Researcher: The target is a bacterial DUF4188 domain-containing protein: MGKSIFGGRYTVEDREQDIVVFLIGMRVNKWWAVHQWWPVFTAMPPMIRELYTNPELGFLSLETTVNLRTILMVQYWRSFEDLTAYARGPEHLKAWRRFYQAVGKTNAVGIYHETYIVRGGQFEAVYGNMPKFGLAKARGHAPITTRTDSAAQRVRA

The starting minibinder is: MELMRFRARSENGSREVVVVVNRIGDRVYAFVYLNGMLAFYDRINTPRGVELLEQLLRVLRRFFAHTELR

Modelled complex:
Amino acid sequence: MGKSIFGGRYTVEDREQDIVVFLIGMRVNKWWAVHQWWPVFTAMPPMIRELYTNPELGFLSLETTVNLRTILMVQYWRSFEDLTAYARGPEHLKAWRRFYQAVGKTNAVGIYHETYIVRGGQFEAVYGNMPKFGLAKARGHAPITTRTDSAAQRVRA
Amino acid sequence: MELMRFRARSENGSREVVVVVNRIGDRVYAFVYLNGMLAFYDRINTPRGVELLEQLLRVLRRFFAHTELR
């Protein structure tokens, strides 16, 4: 059974709070180098499970996509402080230390991340005939109204 | 159209890699799945791409207890 589709146009329900958008991922540069990329892939599911089962950490939701050899994960966090606290936690730091050591010695796996700290109201979103997705999965969704019909109305200075 | 499927499983079955080769239009792709989730994919329309696929399969045969090619 597929995901529930919400017919019509929706926007993000909670637009007043700050949000952190964290793009993170990897590229499999040498796909035969299984011993280099396998540990990276196997480390991710336990960390994702921890994030979803411990909401006090500040993680809200994520979306993952694969384009050829590049994996992109878009994570939504409540604050930059929460994100950095998690990144510096002993278990997460231990996993990343091993990973960075492997990446630095070979180019079999590339890694990247980008972090955007967005003040409340300084974003907008529209979803047409979509399931809950992206920012709306993190902050909820609400139907578009005459007061939220345009991008300018959805963004507040 | 699926052209090839290779499965590698760990001894206790908890880890699985599946490589599927599909023809999509005029292109041939290799898709690599880890425990049922797509991890990465690429085109293999060239002799170099086929060589990389064969290298991948050889590595998988070395490191996994059970392998099957279909």

Modeller: Every structure and binding outcome here comes from computation rather than experiment.

Researcher: The binder's Phe40, on strand 4, rests against target Val28, Trp31, Trp37 and Arg69. Does F40I improve affinity?

Modeller: No, predicted affinity drops sharply, and no reliable bound structure emerges. Isoleucine probably cannot span those residues as the flat phenyl ring does.

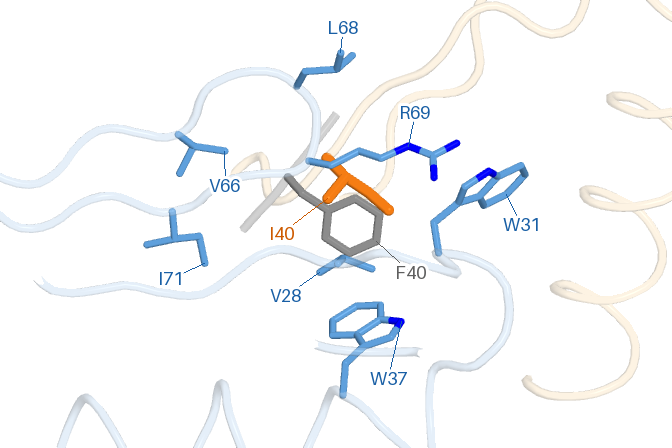
F40I is shown near target Val28, Trp31, Trp37 and Arg69, with the old side chain gray, the new one orange and target residues blue. Each close-up shows one of several predicted models, with close polar atoms joined by dashes; the text follows the consensus of the predictions, so the two can differ.

Researcher: Val59, on the binder's helix, contacts target Val34. After V59A, does binding go down?

Modeller: No, predicted binding goes up, and this becomes the parent sequence. Ala59 meets target Trp32, while binder Phe63 gains contacts with target Val34 and Trp38. A smaller side chain may let the helix settle closer.

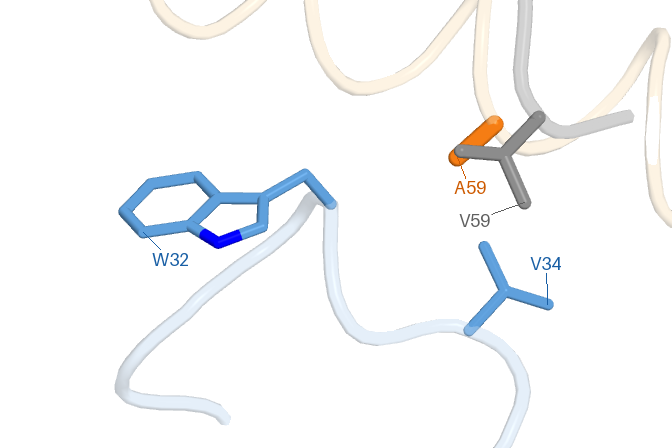
V59A is shown with target Trp32 and Val34.

Researcher: Helix residue Leu56 lies against target Trp31. Would L56Y be preferred over the parent sequence?

Modeller: No, the parent is predicted to bind far better. The variant cannot be placed with confidence, perhaps because tyrosine is too bulky to fit beside that tryptophan.

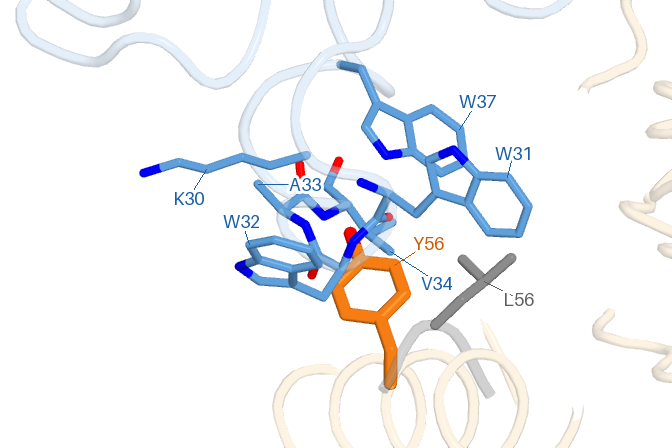
L56Y is overlaid on the parent pose near target Trp31, Trp32 and Val34.

Researcher: Binder Leu52, on the helix, touches target Trp32, and loop residue Phe64 touches target Trp38. Does L52V/F64L improve affinity?

Modeller: No, computed affinity falls steeply, leaving no trustworthy pose. Both swaps shrink side chains that cover tryptophans, but their effects cannot be separated.

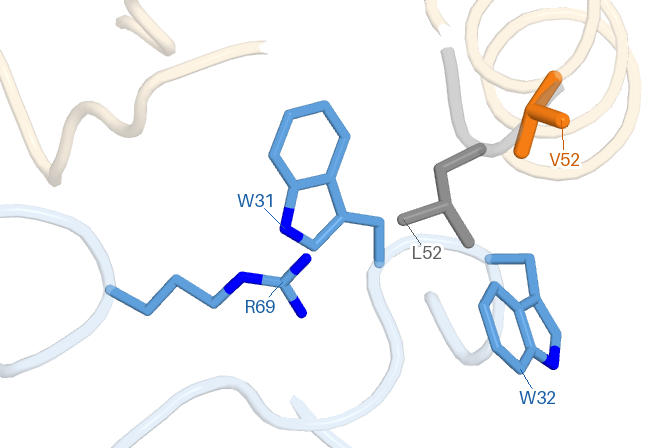
L52V is overlaid on the parent pose near target Trp31, Trp32 and Arg69.

Researcher: The binder's Arg15, in a loop, and Val17, on strand 2, both contact target Trp38. Does R15Y/V17Y weaken binding?

Modeller: Yes, modelled binding weakens greatly, and the binder's placement becomes uncertain. Two added rings may crowd that tryptophan, though either swap could be responsible.

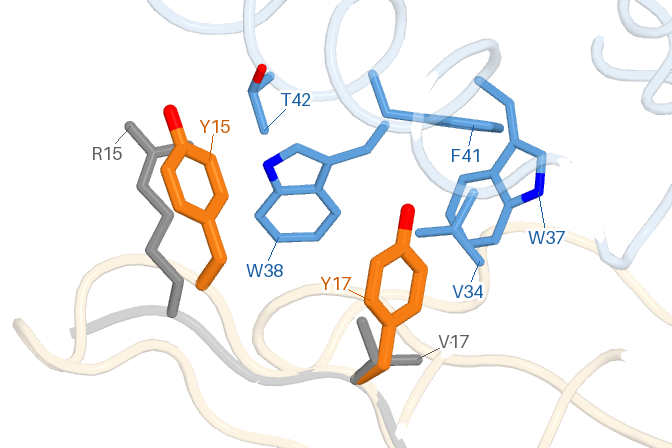
R15Y/V17Y is overlaid on the parent pose near target Trp37, Trp38 and Phe41.

Researcher: In the parent sequence, Phe40 reaches target Phe41 as well as its earlier partners, and Phe64 meets target Trp38. Would F40V/F64I be preferred?

Modeller: No, the parent is expected to bind much better, and the variant has no dependable pose. That echoes F40I, although losing the ring at binder position 64 may contribute.

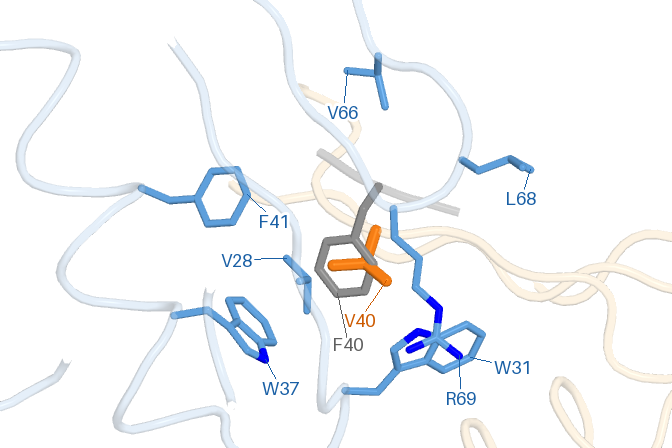
F40V is overlaid on the parent pose near target Val28, Trp31, Trp37 and Phe41.

Researcher: Leu53, on the binder's helix, only grazes target Trp31. Does L53F improve affinity?

Modeller: No, predicted affinity is about steady, so leucine stays. Phenylalanine also just brushes that tryptophan, suggesting a position too peripheral for extra bulk to matter.

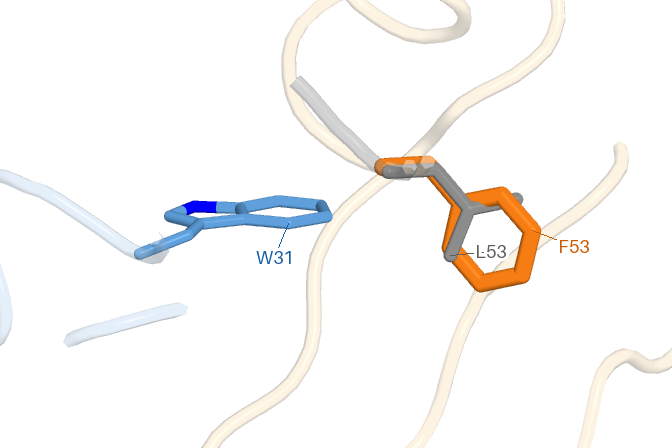
L53F is shown with target Trp31.

Researcher: Binder Asp42, on strand 4, contacts target Trp31 and forms a salt bridge with target Arg69. After D42F, does binding go down?

Modeller: Yes, predicted binding falls a long way, with no reliable complex. Phenylalanine cannot pair with arginine's positive charge as aspartate does, which likely explains the loss.

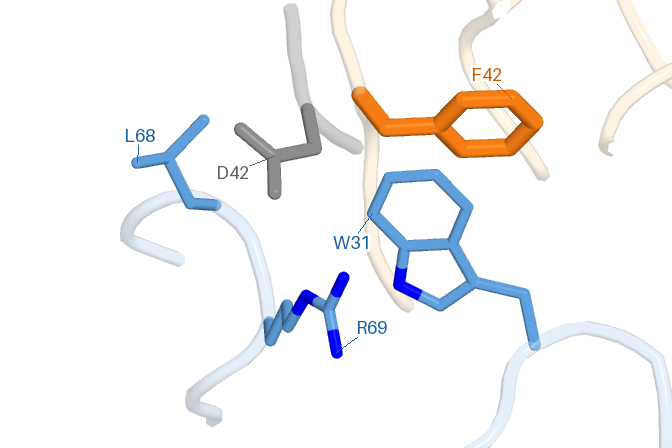
D42F is shown with target Trp31, Leu68 and Arg69.

Researcher: Returning to binder Leu56, against target Trp31, would L56V be preferred over the parent sequence?

Modeller: No, the parent's computed binding is far stronger. Val56 touches target Trp31 and Trp32, so the contacts don't explain it. With tyrosine also disfavored, leucine's shape and suitability for helices may matter.

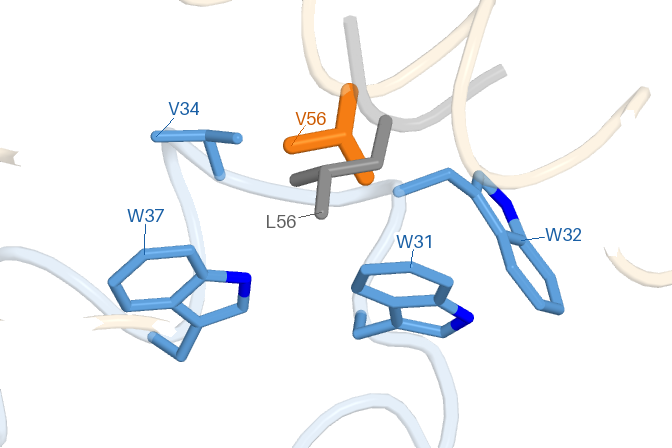
L56V is shown with target Trp31, Trp32, Val34 and Trp37.

Researcher: Binder Tyr41, on strand 4, lies along target Val66, Asn67 and Leu68, with backbone hydrogen bonds to target Leu68 and Arg69. Does Y41R improve affinity?

Modeller: No, predicted affinity drops heavily, and no convincing pose remains. Arginine could make the same backbone bonds, so the ring's packing probably supports this pairing. A positive charge near target Arg69 may also hurt.

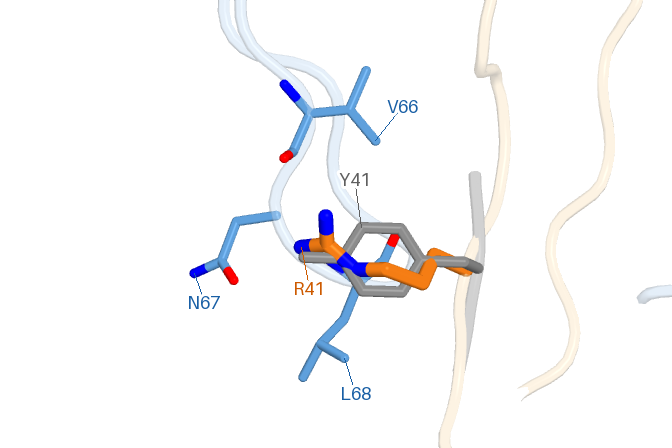
Y41R is overlaid on the parent pose beside target Val66, Asn67 and Leu68.

Researcher: The binder's Leu34, on strand 3, touches target Trp37, Trp38 and Phe41. Does L34V reduce binding?

Modeller: No, modelled binding rises greatly, and the swap joins the parent sequence. Valine keeps those partners, while binder Met37 gains target Phe41 and Pro45, and binder Phe40 loses target Phe41. The shorter side chain may let the sheet sit more snugly against this aromatic patch.

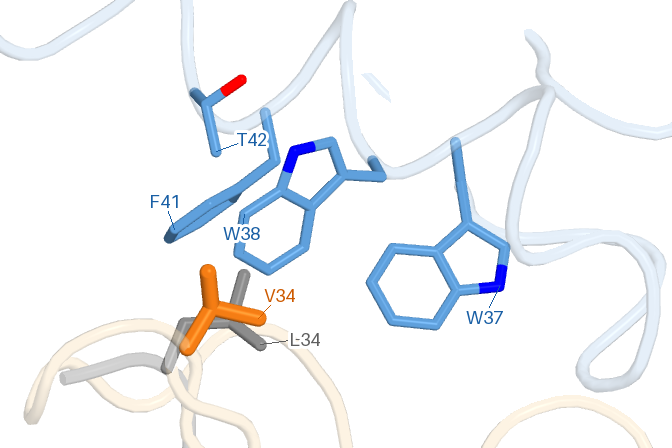
L34V is shown with target Trp37, Trp38, Phe41 and Thr42.

Researcher: Binder Ala39, on strand 4, meets target Phe41. Would A39F be preferred?

Modeller: No, the parent sequence is predicted to bind far better. The ring reaches target Met26, Val28, Trp37, Phe41 and Ile71, and binder Ala59 gains target Val34. However, binder Val34 loses target Trp37, and binder Met37 loses target Pro45. The bulk may wedge neighboring residues away.

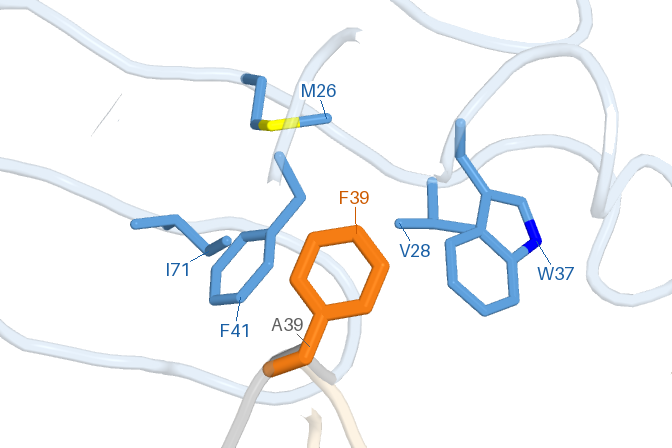
A39F is shown with target Met26, Val28, Trp37, Phe41 and Ile71.

Researcher: Binder Val17 contacts target Trp38, and Gln55, on the binder's helix, contacts target Trp32. Does V17A/Q55R improve affinity?

Modeller: Yes, predicted affinity improves, and both swaps carry forward. Ala17 only skims target Trp38, while Arg55 lies against target Trp32. Reduced crowding or a cation–π interaction could help, but neither swap is isolated.

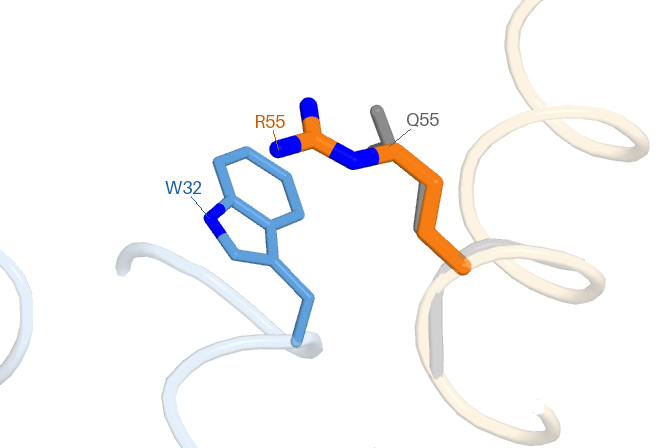
Q55R is shown with target Trp32.

Researcher: Binder Glu16, on strand 2, hardly reaches target Trp38, while binder Val34 meets target Trp37, Trp38 and Phe41. After E16K/V34A, does binding go down?

Modeller: No, computed binding stays roughly level, and the parent sequence stands. Lys16 remains marginal. Ala34 loses target Trp37, binder Ala30 loses target Trp31, and binder Tyr41 loses its backbone bond to target Arg69. New contacts, from binder Val32 to target Trp37 and binder Asn35 to target Trp38, may compensate.

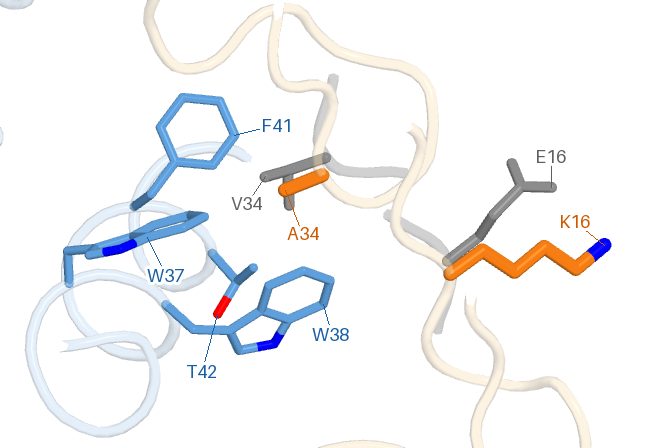
E16K/V34A is shown with target Trp37, Trp38, Phe41 and Thr42.

Researcher: Binder Ala59 sits against target Trp32. Would A59I be preferred over the parent sequence?

Modeller: No, the parent is expected to bind better. Isoleucine touches both Trp32 and Val34 of the target but, like the original valine, may hold the helix too far out.

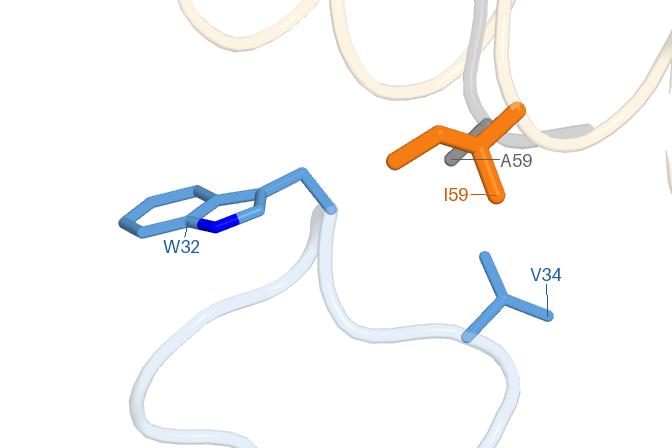
A59I is shown with target Trp32 and Val34.

Researcher: Binder Arg43, on strand 4, brushes target Leu68, and binder Phe64 rests on target Trp38. Does R43S/F64L improve affinity?

Modeller: No, predicted affinity drops sharply. Ser43 makes no lasting target contact, Leu64 still meets target Trp38, and binder Tyr41 loses its backbone bond to target Arg69. Every variant replacing Phe64 fares badly, suggesting its ring matters, but each carries a second swap.

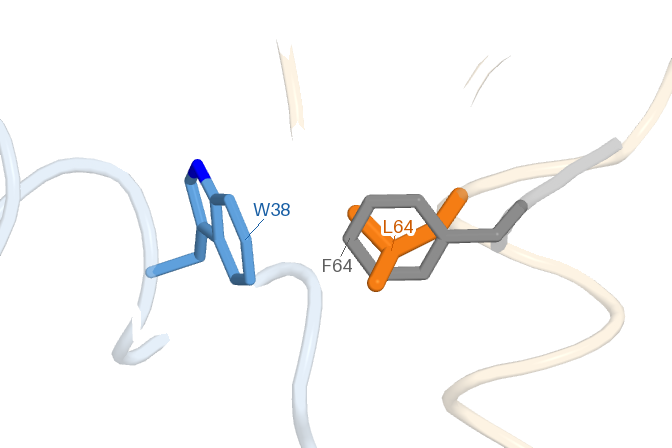
F64L is shown with target Trp38.

Researcher: Which design is best overall?

Modeller: The one carrying V17A/L34V/Q55R/V59A, which has a confidently modelled interface and is predicted to bind far better than the start: MELMRFRARSENGSREAVVVVNRIGDRVYAFVYVNGMLAFYDRINTPRGVELLERLLRALRRFFAHTELR

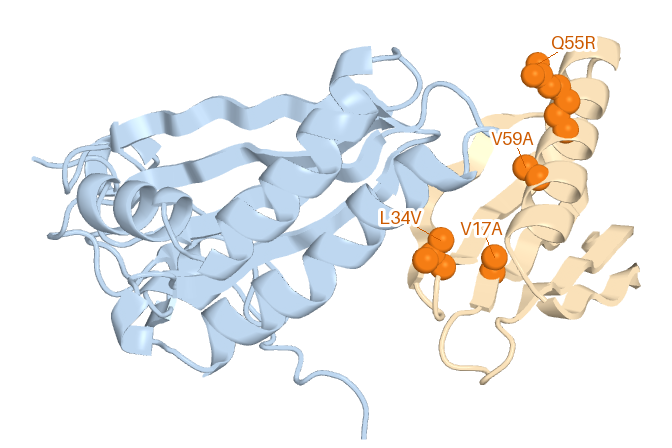
The final complex shows the target in pale blue and the binder in pale orange, with the V17A/L34V/Q55R/V59A side chains as orange spheres.

Researcher: What does this target want from a binder?

Modeller: The predictions favor a close fit around its tryptophan-rich surface. On binder strand 4, that means aromatic Phe40 against target Trp31 and Trp37, Tyr41 pairing its backbone with target Leu68 and Arg69, and acidic Asp42 opposite that arginine. They favor leucine at binder position 56 and small side chains elsewhere: valine at 34, and alanine at 39 and 59. Binder Ala17 and Arg55 are favored as a pair, and Phe63 and Phe64 supply rings against target Trp38.

They argue against shrinking the binder's Phe40, putting arginine at 41 or phenylalanine at 42, and adding bulk at 39, 56 or 59, even when a larger residue would touch more of the target.